# Shaping a helical minibinder against a bacterial reductase

The target is UDP-N-acetylenolpyruvoylglucosamine reductase from Comamonadaceae, possibly just one domain of it.

Target sequence: MKLEMEFRQFDEASYQATLKKWREEAETHDCFPEEVERKLNWIHCSLTSNKQEQHEVIPYGVFVGDSNIAAATCELVLSHRGQMNGKWLKLLKVTLSPEIESLIQEDNYEAIATAVSAYKAATVGAYNARLSHAADTLKLFGRDNDQLKFLMTLMSFIKEDPDNSSLVASKEGRWLVLRSAT

The binder is a 74-residue, three-helix protein.

Starting sequence: MSEMEQERLALIAAYTYVGAHFAGGDPSLVILEVIREFLEEDMEKYKNSDDKVLKRDLKKFYDMVEKLIEKVKQ

In silico complex, binder last:
């Protein structure tokens, strides 16, 4: 079940290929293709829009093998803390393809393994991508109490590590905040 | 930061994020079994690693997933 996953930014070609395939998947699985186009429009806007001074939406995807078709889209937001402070990279949303989501609902083992692999690749990729965007901080949101509990487990792992001189973890509301200690 | 330290922190963050998205609520047994399989693969990959913290933290996640599996099977 091993899949080769690549976390990388969309470009126009991969956006168009992904949109086409996801529309086809939506039709196959009794979803509305027009809703797919609406859901992915933020990627197109991010590719064609001028960047804002305080917030930049950066469209990433998780791609399988050499494909230009994403198995998941990843919405990252690069924000500034203020004039002289560093930047924050937020992992806001990972959206799985319509086929993967449909098959997960049927407890399809291969689709679930793909989804886990995609989430893992997105998180590893987002953590490493903060360096590519000159961000010193990654933020992960705990949407419900169980999610927040798991994030606080990571905070505990980091704080309990006597050999960890390079990563500082803290809680800000419902966010786990990870930064380099430098 | 050493390459090993970066890989450790990225993996631990990844499993925390996976856990947050799938183990919240009422995850299916198949989801939990897939996550366990990924953890087993990484535990095997790093069994001879000098990074004791990574091995400890992977084991902690594994034990948490095992408890969830037992709960779902009840």
């Amino acid at each position: 079940m091993k899949l080769e996953m690549e976390f990388r930014q969309f470009d126009e070609a991969s956006y168009q290929a992904t949109l086409k395939k996801w529309r086809e998947e939506a039709e196959t699985h009794d979803c509305f293709p027009e809703e797919v186009e609406r859901k992915l429009n933020w990627i197109h806007c991010s590719l064609t829009s001028n960047k804002q001074e305080q917030h930049e939406v950066i469209p990433y995807g998780v791609f399988v093998g050499d494909s230009n078709i994403a198995a998941a889209t990843c919405e990252l937001v690069l924000s500034h803390r203020g004039q002289m402070n560093g930047k924050w990279l937020k992992l806001l949303k990972v959206t799985l393809s319509p086929e993967i989501e449909s098959l997960i609902q049927e407890d399809n083992y291969e689709a679930i393994a793909t989804a886990v692999s995609a989430y893992k690749a997105a998180t590893v990729g987002a953590y490493n991508a903060r360096l590519s965007h000159a961000a010193d901080t990654l933020k992960l949101f705990g949407r419900d109490n169980d999610q927040l509990k798991f994030l606080m487990t990571l905070m505990s792992f980091i704080k309990e590590d006597p050999d960890n001189s390079s990563l500082v973890a803290s809680k800000e509301g419902r966010w786990l905040v990870l930064r380099s200690a430098t | 930061m050493s390459e090993m330290e970066q890989e450790r922190l990225a993996l631990i963050a990844a499993y925390t994020y996976v856990g947050a998205h799938f183990a919240g609520g009422d995850p299916s047994l198949v989801i939990l079994e897939v996550i366990r399989e990924f953890l087993e693969e990484d535990m095997e990959k790093y069994k001879n690693s000098d990074d004791k913290v990574l091995k400890r933290d992977l084991k902690k996640f594994y034990d948490m997933v095992e408890k969830l599996i037992e709960k779902v099977k009840q």

The site is mostly helical. One stretch of the target runs from Y109 to L131, another from D146 to I158, and a loop carrying D161 and S166 follows. Every residue below numbered above 74 belongs to the target, and all substitutions are in the binder.

All structures and binding effects here are model predictions, so experiments might tell a different story. Each step modifies the running best, initially the starting design, and is compared with it.

## Helices 1 and 2 and the N-terminus

What is the predicted outcome of L11W+A14L? Binding is impaired. In helix 1, L11 only grazes target K120, while A14 sits against K120 and T123. The variant cannot be placed reliably on the target. Both side chains grow, so crowding is plausible, but neither substitution can be blamed individually.

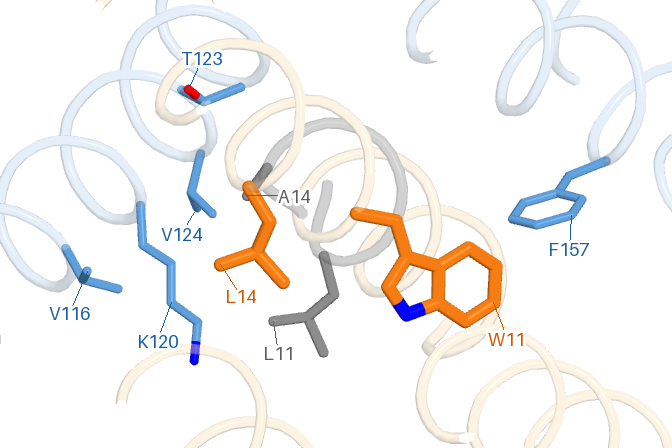
L11W+A14L laid onto the earlier design's pose near target K120 and T123, with old side chains in gray, new ones in orange and target residues in blue. Each close-up shows one of several predicted models, with close polar atoms joined by dashes; the text counts only contacts that most of the models share.

Which way does predicted binding move with V34T? Downward. V34, in helix 2, nestles among target Y109, I112, A113 and V116, and with threonine the binder's placement becomes uncertain. The two side chains have similar shapes, so the likely cost is putting a hydroxyl into a greasy patch.

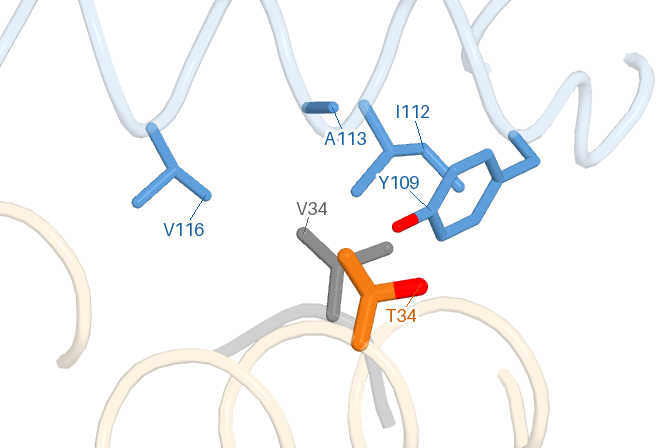
V34T with target Y109, I112, A113 and V116.

How does V30A fare against the running best? About equally, in the model. One turn earlier in helix 2, V30 touches target D107, Y109 and I112, whereas alanine reaches only D107. The lost packing seems to matter little, and the running best keeps valine.

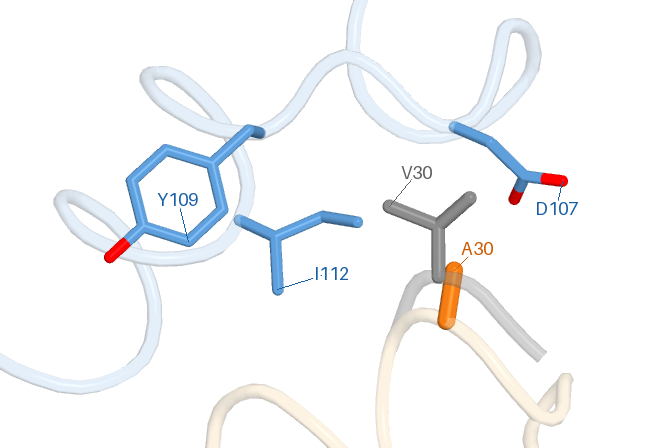
V30A with target D107, Y109 and I112.

Is A10V worth making for tighter binding? No, it is predicted to bind worse. A10, in helix 1, rests against target V124 and Y127, and the valine variant has no dependable binding arrangement. A branched side chain may be too bulky here, and valine also suits helices less well than alanine.

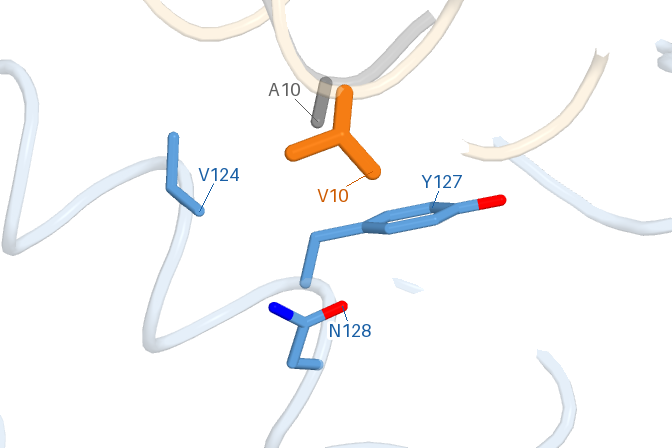
A10V with target V124, Y127 and N128.

What effect is M1Y+I35M expected to have? It impairs binding severely. M1, at the binder's tip, lies against target S166, and I35 in helix 2 just brushes V116. The model finds no convincing placement afterward. These modest original contacts do not explain so large a loss, and either substitution could be responsible.

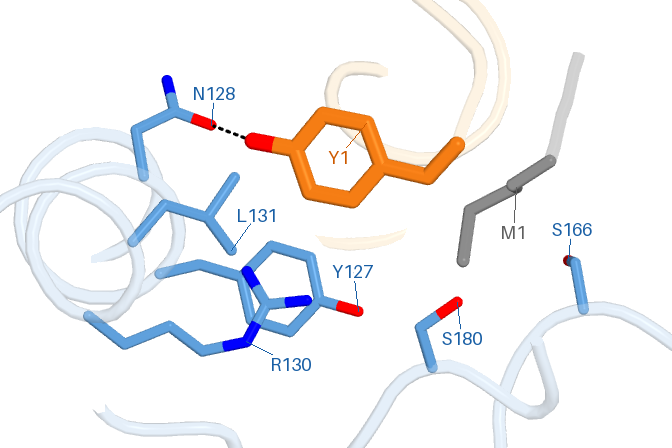
M1Y with nearby target residues, including Y127, S166 and S180.

In which direction does R8M take predicted binding? Sharply downward. R8, in helix 1, forms a salt bridge with target D161. Methionine is similarly long but uncharged, and the variant's position on the target is unresolved. This suggests that arginine's charged, hydrogen-bonding tip helps anchor this end of the helix. The starting design remains the running best.

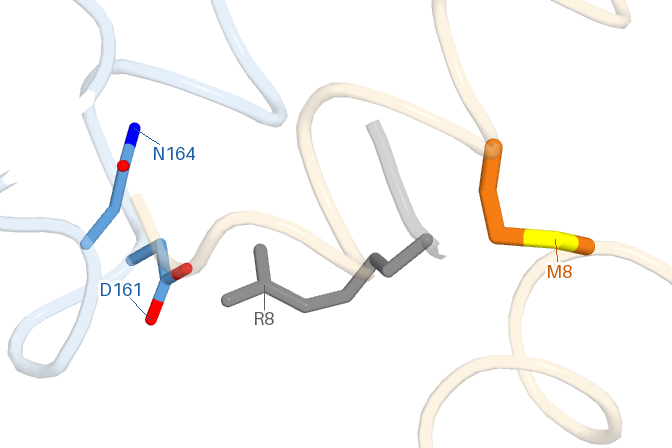
R8M laid onto the earlier design's pose near target D161 and N164.

## Around target F150 and K120

How does G19I compare with the running best? It is predicted to fare far better. G19, late in helix 1, hardly reaches target F150, but isoleucine packs against the ring. Binder A20 also gains contact with L151, and binder E37 with Y109. Filling a gap with a hydrophobic side chain probably helps, and replacing glycine may steady the helix. G19I is carried forward.

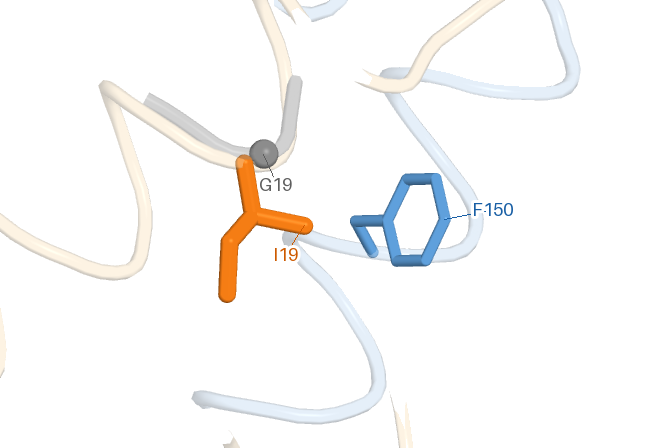
G19I with target F150.

Does L68V merit synthesis for tighter binding? Probably not, as predicted binding is about unchanged. L68, in helix 3, skims target F150, and the shorter valine makes no lasting contact. Binder Y17 also loses L140, and A20 loses L151, apparently at little cost. Leucine stays.

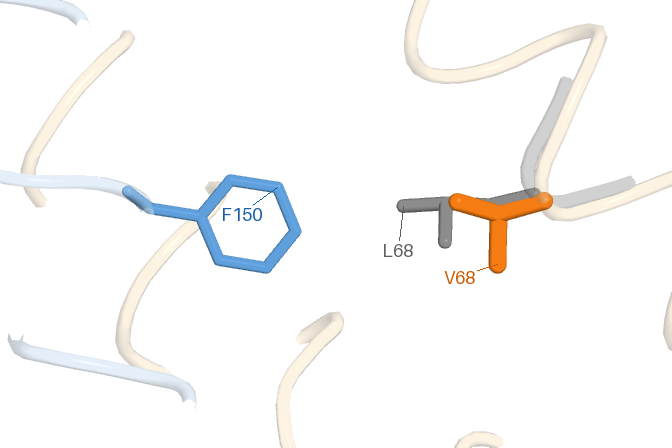
L68V with target F150.

What does A23E do to modelled binding? It impairs it greatly. A23, at the end of helix 1, is only lightly in touch with target F150. Glutamate packs against that ring, as does binder A20 now. However, binder Y15 loses K120, Y17 loses Y119, and the G25 backbone loses its hydrogen bond to D146. A negative charge beside an aromatic face, near acidic D146, may unsettle the helix.

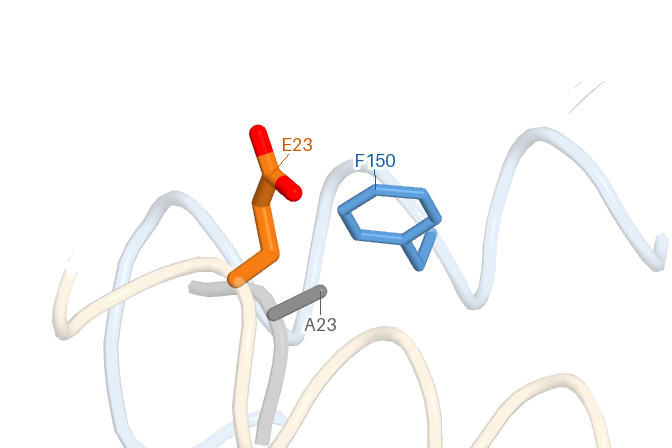
A23E with target F150.

Where does predicted binding go with L11V? Steeply downward. Leucine's faint contact with target K120 disappears, and binder E37 stops packing against Y109, although A20 gains F150. The contacts do not account for a drop this large. Since the earlier variant containing L11W also loses ground, leucine may support the binder's own structure.

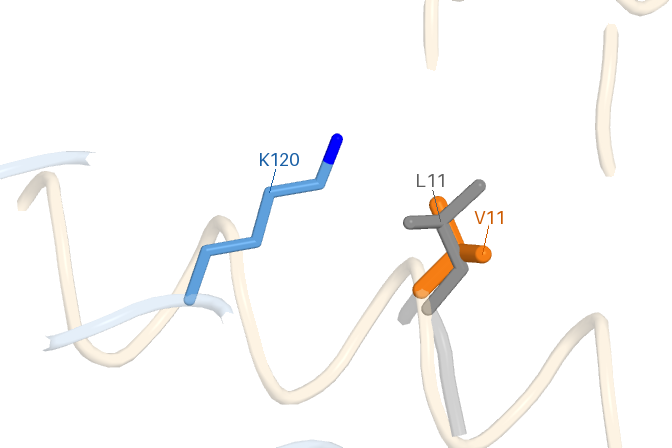
L11V with target K120.

How does G24A fare against the running best? Better, by prediction. G24, in the loop after helix 1, only brushes target D146 and F150, while alanine settles against D146, Q147 and F150. Farther away, binder Q6 gains a hydrogen bond to N128. The added methyl group probably fills a shallow space without introducing charge. G24A joins G19I in the running best.

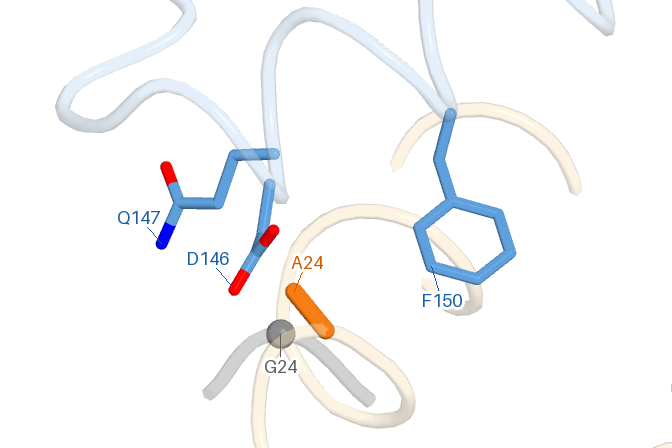
G24A with target D146, Q147 and F150.

## Target F157 and the neighboring loop

Is R56K+F61V worth synthesizing for tighter binding? Probably not, since computed binding looks much the same. In helix 3, R56 forms salt bridges with target D161 and D163, which lysine does not maintain. F61 packs against L154 and F157, and valine keeps only F157. Contacts also shift around the binder's N-terminus, where M1 picks up S166 and L167, perhaps offsetting the losses. Neither substitution is kept.

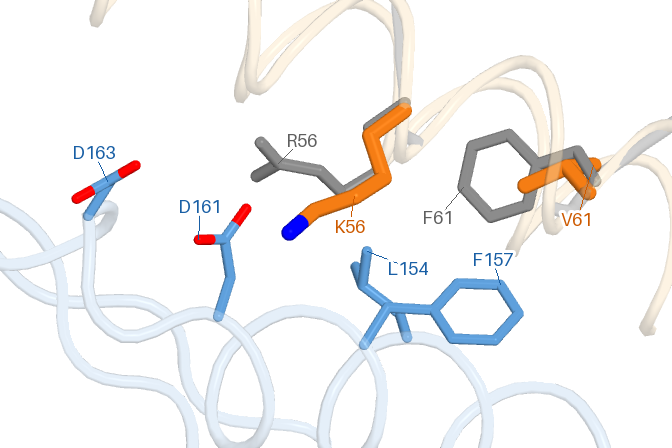
R56K+F61V with target L154, F157, D161 and D163.

What is the expected result of D57Q? Binding is essentially unchanged. D57, in helix 3, sits close to the like charge of target D161. Glutamine instead hydrogen bonds to D161 and the F157 backbone and packs against F157 and I158, while binder Q6 loses its bond to N128. The local chemistry looks more favorable, yet brings no clear benefit, so aspartate stays.

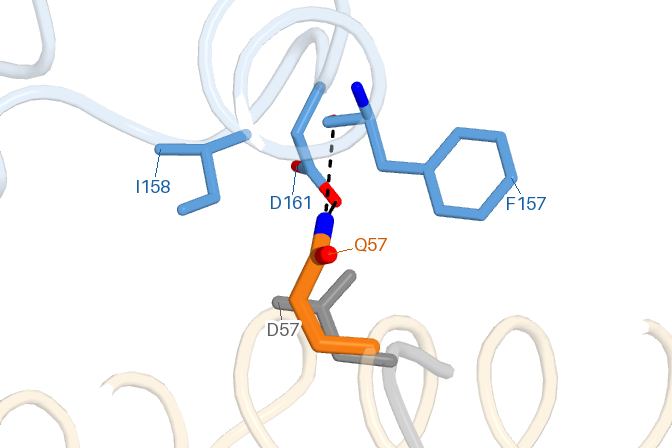
D57Q with target F157, I158 and D161.

Which way does L9H+M64F move predicted binding? Upward. In helix 1, L9 packs against target Y127 and L167. Histidine keeps those contacts, reaches S166 and S180, and hydrogen bonds to Y127 and S166. In helix 3, M64 lies against F150, L154 and F157, and phenylalanine adds T153. A polar ring plausibly suits the hydroxyl-rich patch, and a nonpolar ring the hydrophobic one, though their contributions cannot be separated. Both are carried forward.

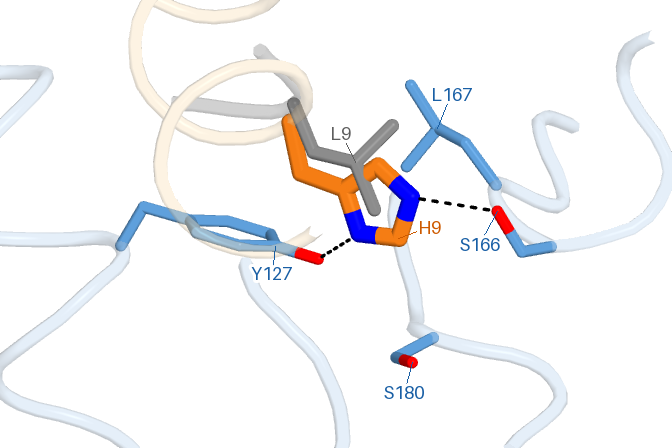
L9H with target Y127, S166, L167 and S180.

How does F61L compare with the running best? The model puts them about level. Leucine trades phenylalanine's contacts with target L154 and F157 for I158. Binder H9 switches a hydrogen bond from Y127 to S180, F64 loses F157, and K60 gains a salt bridge to D161. Together with the variant containing F61V, this suggests that position 61 tolerates smaller hydrophobic side chains. Phenylalanine is retained.

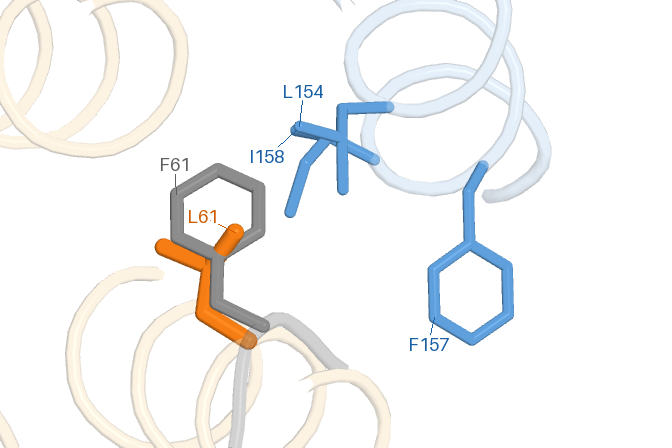
F61L with target L154, F157 and I158.

## The whole interface

The best design overall carries L9H+G19I+G24A+M64F. It is predicted to bind far better than the start, and its interface is modelled with confidence.

Final sequence: MSEMEQERHALIAAYTYVIAHFAAGDPSLVILEVIREFLEEDMEKYKNSDDKVLKRDLKKFYDFVEKLIEKVKQ

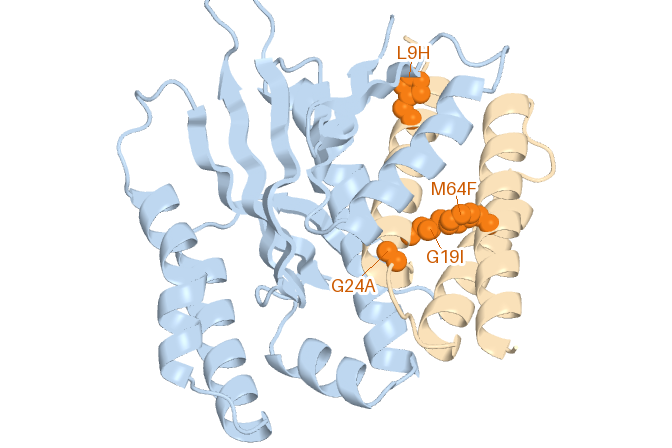
The final complex, with the target in pale blue, the binder in pale orange and the side chains that differ from the start as orange spheres.

The predictions favor hydrophobic cover around target F150: isoleucine at binder position 19 and alanine at 24. They also favor F64 against this face when paired with H9 beside target Y127 and S166.

On the other helical stretch, they favor nonpolar V34, small A10 and, less certainly, small A14. Binder Y17, H21 and F22 meet target Y119, F38 lies against V116, and D42 pairs with K120, though no step tests them. Arginine is preferred at position 8, where it ends up hydrogen bonding to target S166, and leucine at 11 despite its slight contact.

Binder positions 30, 56, 57, 61 and 68 appear more forgiving. The predictions argue against a hydroxyl at 34, valine at 10 or 11, losing the arginine at 8, glutamate at 23, and the L11W+A14L and M1Y+I35M pairs.